The target is an ECF-type sigma factor from Sphingomonadaceae.

Target sequence: MNDSHDPALLERLEDALLRLPRIQRDIFLAVRLDALSYGEIAERTGLTKRQVERLFAKALGNFSRNLRDPLRQRWRRWLR

Starting antibody Fv, numbered sequentially along each chain: VH: QVQLQESGPGLVKPSETLSLTCTVSGFVMLLYEWHWVRQAPGKGLEWLGVILRRGRTNYNTPFTSRLTISVDTSKNQFSLKLSSVTAADTAVYYCARFEFESLAHWGQGTLVTVSS VL: EIVLTQSPDFQSVTPKEKVTITCRASQSVSNYLHWYQQKPDQSPKLLIKHATFRMSGIPSRFSGSGSGTDFTLTINSLEAEDAATYYCQQSYSNIFTFGQGTKLEIK

A model of the two together, with the target as the first chain:
């Protein structure tokens, strides 16, 4: 049985993630959903652990901005 | 960490629809890219298609009229349907997840035989 | 469609020798070219991604080179366990393709 979630909230979260640059989104998903360590991500990407940490921090900042910022019209053309 | 497992009938009659499901451990979200690849006995790997983020699909050209890939996030599954099968569709079918710009995670594969 | 042509189709090789497998793309795929190993009755295993990046856990005797249209997988000192079929695959296009495969056997 899955936990019940607000569908509108889930769609909003997914959209904010999909508007991240690809490497940032991939690292975010690896950390938050796949529970990979920064070291494991470094091993799979060829990035240094420090680079992974920096990209994850950027992903968090951009994710927060995407959740708050109604720039959908402009940014949707980029996500295509 | 992520594990994928194909399931479905091993035998399908010609002209019918081949239907397979890939069950995924962990979260199955439309934030990932999910692929199907097949391999006819004694032959090479053939990419069939992908379901991308937001549910968009890209199919290999020979399959555009026969192939449907879909996802069911509530069941942690994604599926393949291939209509109007012939003996040429006999193959081992693999599901895979795209990660960091490559197909790094594969299921173990399931043989589907198309025979009368 | 981007066609990948591997050479050779088949090679019987003495252990400890160097093996070179080539993959030629019908148009440029930049560095979006990947190599897989498949042993009998097993799923493909990613060896090298982006032409040259060896995945974690892959022995250092495996290396990849090339960009654009011409790519090479090299096994510098073949081991018995390396008997397998090898595939190149491109992800440059939104339609992925595989090479036809190269089967290596041990003499």

All structures and binding changes here are computed, not measured, and reflect how a structure prediction model rates each variant's interface.

The first variant is heavy E99V, in CDR-H3, where the glutamate forms a salt bridge with target R44 but also sits near the like charge of target D34. The mutation is predicted to be tolerated, with no real gain, so the starting design remains the reference. The valine packs against target D26, heavy F100 adds contacts with target I23 and D26, and heavy R54 comes close to the positive charge of target R77. The gains and losses probably cancel.

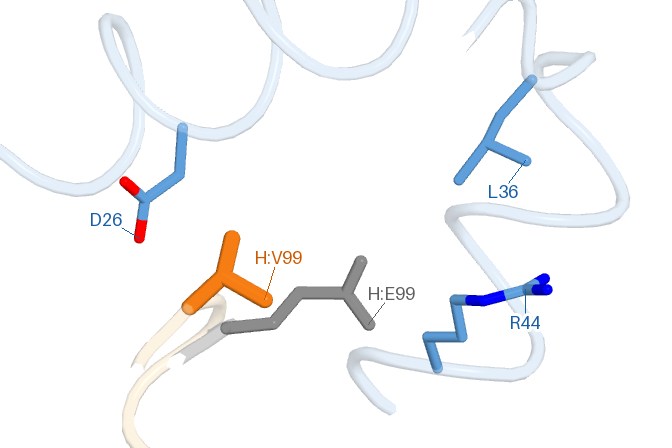
Heavy E99V near target D26, L36 and R44, with the old side chain in gray, the new one in orange and target residues in blue. The close-ups each come from a single predicted structure, whose polar contacts are dashed; the text follows the consensus of the predictions, so the two can differ.

Heavy R97Y replaces the CDR-H3 arginine that pairs with target D34. The modelled interface deteriorates sharply, and the antibody can no longer be placed with confidence. A neutral ring cannot supply the positive charge that suits an aspartate, which is the likely cause.

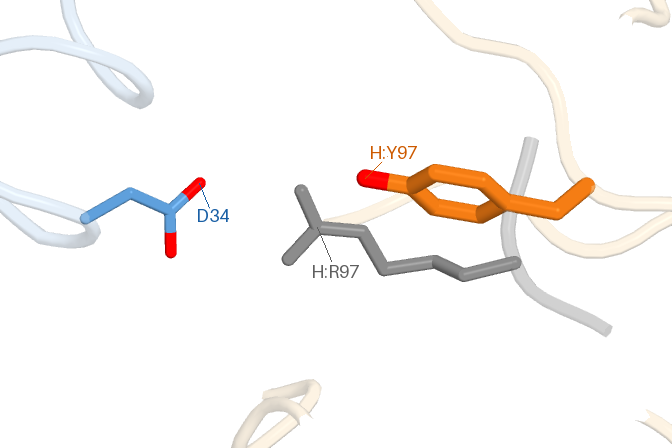
Heavy R97Y beside target D34.

In CDR-L2, light S56D changes a serine that only grazes target E43. This variant is predicted to bind worse. Its pose is uncertain, but a carboxylate placed next to a glutamate would be expected to repel it.

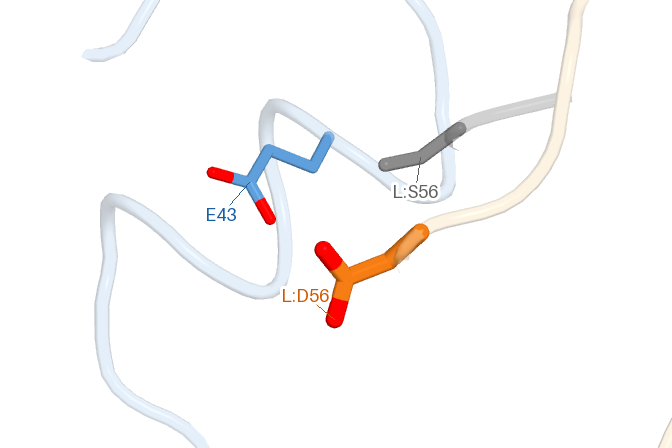
Light S56D beside target E43.

Light K49D reverses the charge of a framework lysine that hydrogen-bonds to the backbone of target R44. The mutation is predicted to be damaging, and no reliable pose emerges. Lysine can donate a hydrogen bond to a backbone carbonyl, whereas aspartate is shorter and normally only accepts one, so that link is presumably lost.

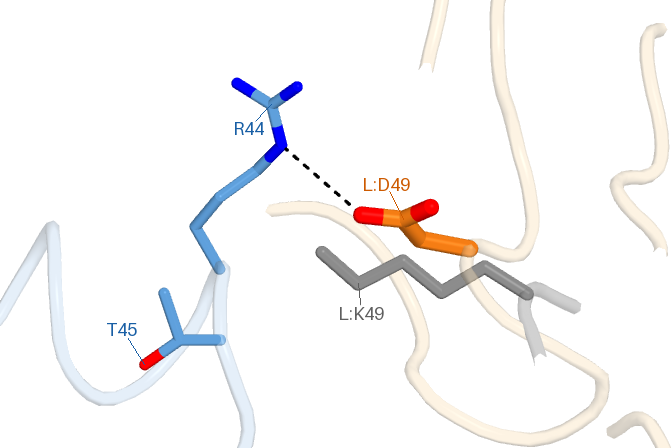
Light K49D with target R44 and T45.

Heavy R97H puts a histidine in place of the arginine bridging to target D34. The modelled interface deteriorates, leaving no dependable view of the new contacts. Histidine is short and mostly uncharged at neutral pH, so, taken with the tyrosine, it suggests that this position needs arginine's reach and charge.

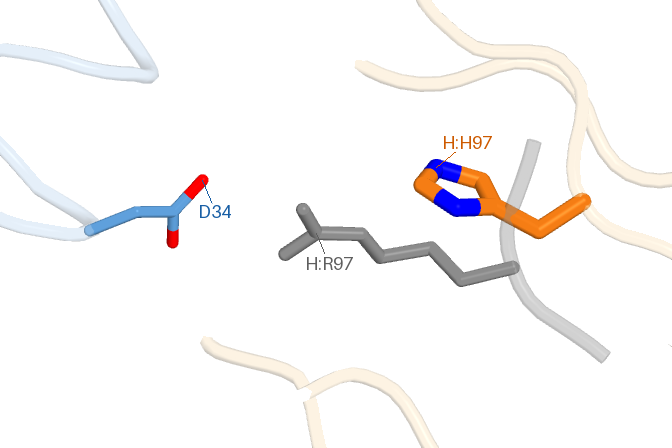
Heavy R97H beside target D34.

In CDR-H2, heavy R54Y exchanges an arginine that both forms a salt bridge with target D15 and lies against target L18. Predicted binding is far worse, and the model settles on no clear arrangement. Tyrosine might offer the leucine some nonpolar surface, but it cannot replace the ion pair, and its rigid ring may fit poorly.

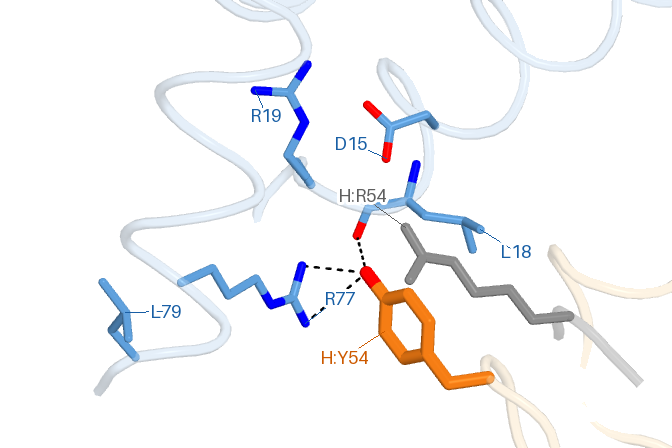
Heavy R54Y among target D15, L18, R19, R77 and L79.

Heavy Y32S shortens a CDR-H1 tyrosine that rests on target L29 and L33 and hydrogen-bonds to target D34. This is predicted to be severely damaging. There is no trustworthy pose to inspect, but serine is probably too small either to cover the two leucines or to carry its hydroxyl to the aspartate.

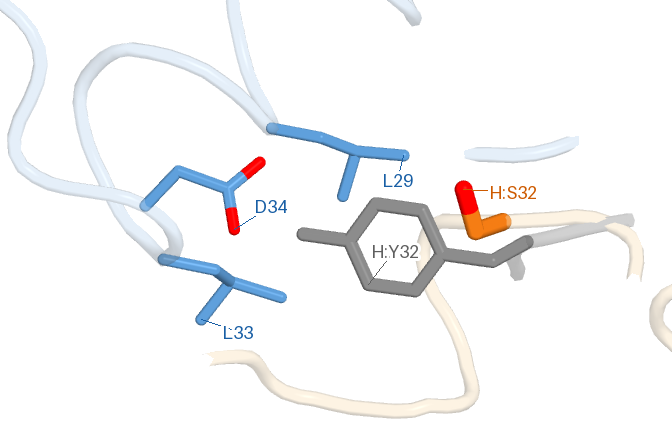
Heavy Y32S laid onto the earlier design's pose, with target L29, L33 and D34.

In the same loop, heavy V28G removes a side chain that makes no consistent contact with the target. The modelled interface improves, and this variant becomes the reference. Glycine makes no stable contact either, while heavy F27 loses its packing against target L33 and heavy Y32 loses its hydrogen bond to target D34. The contacts therefore do not explain the gain, although glycine's backbone freedom may let the loop sit more comfortably.

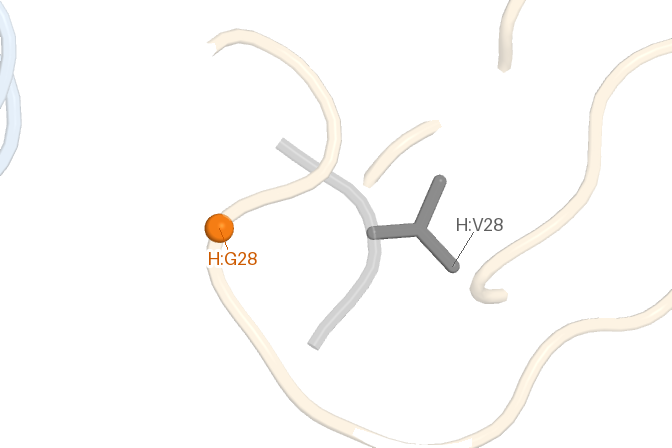
Heavy V28G, with the old binder laid onto the new pose and no target residue close enough to draw.

With heavy G28 in place, heavy R53P alters a CDR-H2 arginine that leans on target L18 and R25, its charge close to that of the latter. The mutation is predicted to be advantageous and is carried into the reference. Proline keeps the contact with target L18 and drops the one with target R25. Relief of repulsion between the two arginines is the simplest reading, though a stiffer loop could contribute.

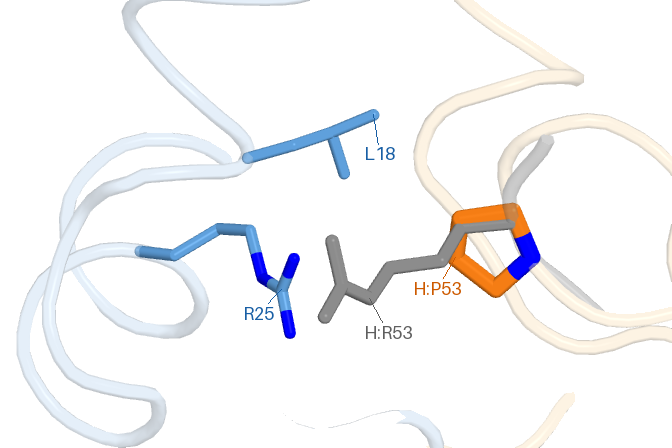
Heavy R53P with target L18 and R25.

Light S91I, made on top of both heavy-chain mutations, replaces a CDR-L3 serine that has no lasting contact with the target. The variant is predicted to bind better and takes over as the reference. The isoleucine likewise has no regular partner on the target, but CDR-H3 changes: heavy F100 gains a backbone hydrogen bond with target D26, and heavy E99 loses its salt bridge to target R44. The effect looks indirect, perhaps because the larger nonpolar side chain supports CDR-H3 in a slightly different position.

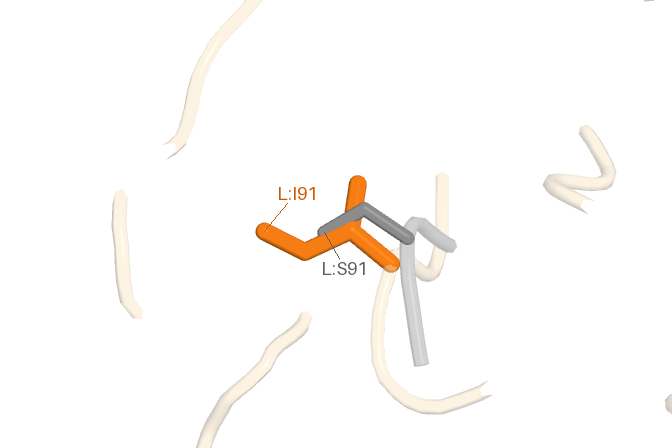
Light S91I, with no target residue near enough to be shown.

Heavy F100H changes the CDR-H3 phenylalanine that nestles among target I23, D26, I27, A30, I41 and T45 and makes that backbone hydrogen bond. The modelled interface deteriorates greatly, and the placement of the antibody becomes uncertain. This patch is largely nonpolar, so a smaller, polar imidazole would probably fill it less well and cost more to bury.

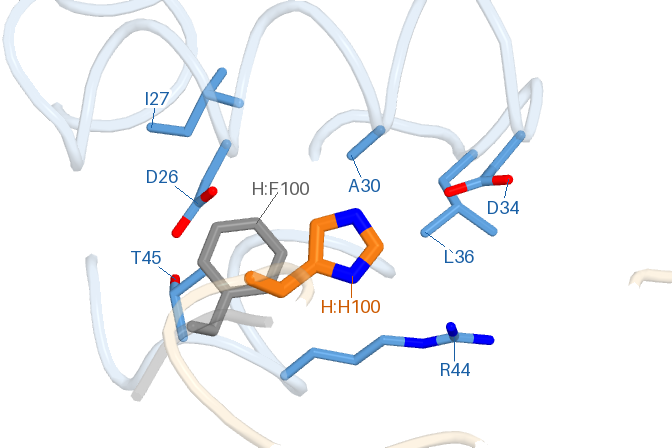
Heavy F100H among target D26, I27, A30, D34, L36, R44 and T45.

Heavy G28S adds a small side chain where the glycine just brushes target L33. Predicted binding is worse than for the reference. The serine finds no persistent partner on the target, so the contacts again say little. Since both valine and serine fare worse than glycine, the loop may prefer a conformation that is easiest to adopt without a side chain.

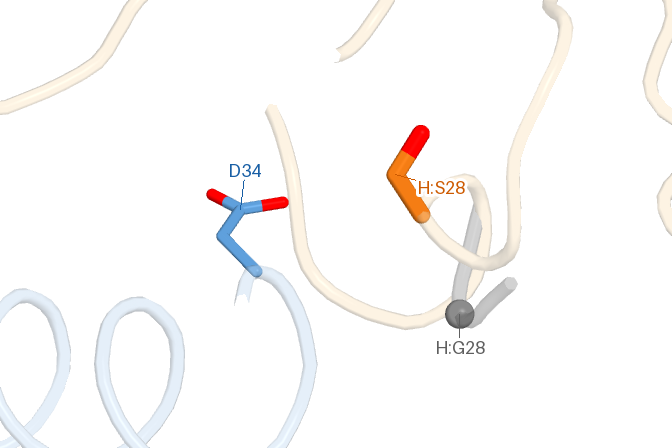
Heavy G28S near target D34, with the old binder laid onto the new pose.

Heavy R54G takes away the side chain that pairs with target D15 and packs against target L18. The mutation is predicted to be damaging. Glycine loses the salt bridge and only skims the leucine, and a new contact between light F96 and target R80 evidently does not compensate. Both replacements tried here remove the charge, which points to the ion pair as the important feature.

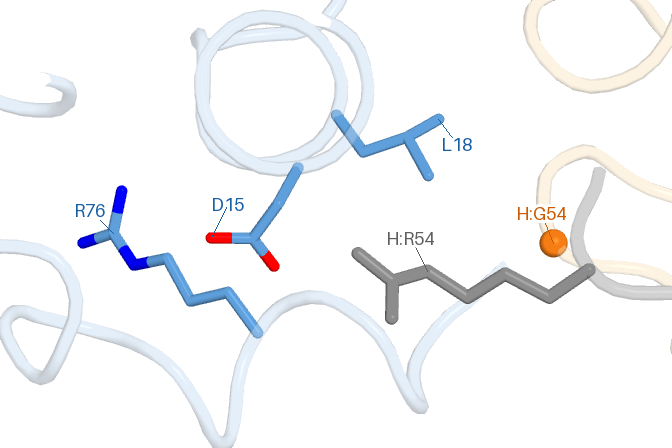
Heavy R54G with target D15, L18 and R76.

Heavy F27W enlarges a CDR-H1 aromatic that, in the reference, makes only glancing contact with target L33. The modelled interface is essentially unchanged, and the reference keeps its phenylalanine. Tryptophan touches target N2 and L33 only lightly, suggesting a position at the rim where extra bulk buries little.

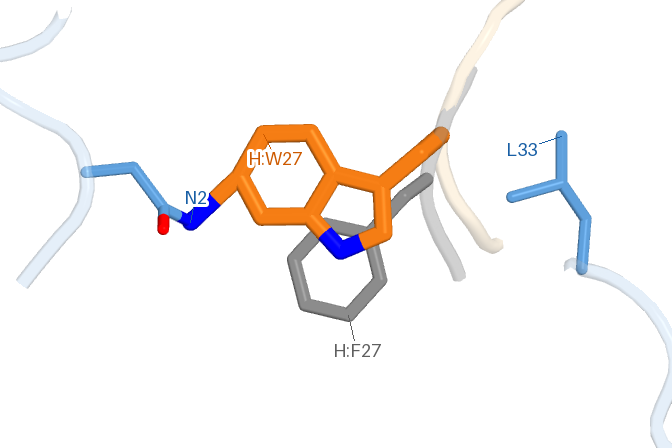
Heavy F27W beside target N2 and L33.

Heavy F100Y adds a hydroxyl to the ring that sits against target I23, D26, I27, A30, I41 and T45. This variant is predicted to bind much worse, and its geometry cannot be assigned reliably. The hydroxyl may lack room or a hydrogen-bonding partner. Together with the histidine, it suggests that this site accepts a polar ring poorly.

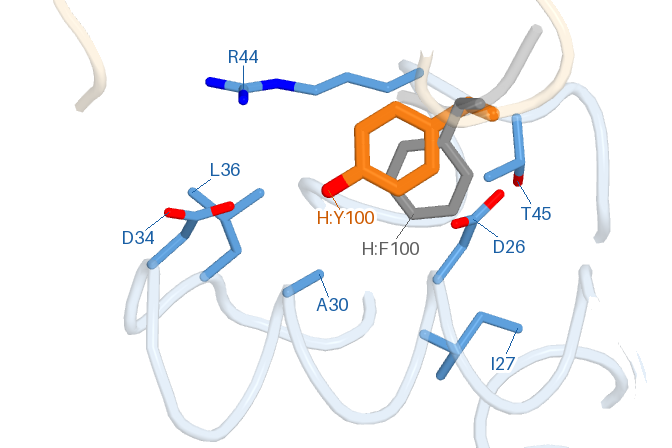
Heavy F100Y among target D26, I27, A30, D34, L36, R44 and T45.

The best design of the series is heavy V28G + heavy R53P + light S91I. It is predicted to bind far better than the starting antibody, and its interface is modelled with confidence.

Final sequence: VH: QVQLQESGPGLVKPSETLSLTCTVSGFGMLLYEWHWVRQAPGKGLEWLGVILPRGRTNYNTPFTSRLTISVDTSKNQFSLKLSSVTAADTAVYYCARFEFESLAHWGQGTLVTVSS VL: EIVLTQSPDFQSVTPKEKVTITCRASQSVSNYLHWYQQKPDQSPKLLIKHATFRMSGIPSRFSGSGSGTDFTLTINSLEAEDAATYYCQQIYSNIFTFGQGTKLEIK

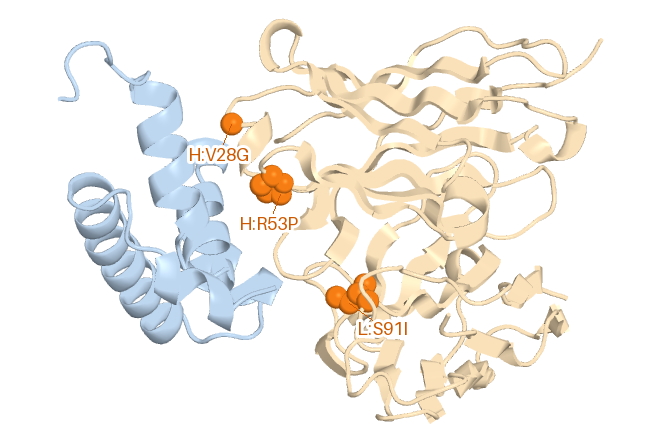
The whole final complex, with the target in pale blue, the binder in pale orange and the side chains that differ from the start as orange spheres.

Against this target, the predictions favor nonpolar packing flanked by matched charges, supplied mostly by the heavy chain. Heavy F100 is best left as phenylalanine against the patch around target I23, I27, A30 and I41. Heavy Y32 appears to need its ring over target L29 and L33 more than its hydrogen bond, which the best design lacks. Arginines are favored at heavy 54 and 97, opposite target D15 and D34, as is the lysine at light 49 that reaches the backbone of target R44. Heavy L31, heavy F98 and light F53 add packing, and heavy E33 pairs with target R22, though no variant tests these four.

Around that core, the predictions prefer glycine at heavy 28, proline over arginine at heavy 53, and isoleucine at light 91, with the glycine and isoleucine apparently acting indirectly. Valine at heavy 99 and tryptophan at heavy 27 are tolerated without benefit. The changes to avoid are a polar ring at heavy 100, a small side chain at heavy 32, loss of either arginine salt bridge, an acid at light 49, and like charges facing each other, as with aspartate at light 56 near target E43 or arginine at heavy 53 near target R25.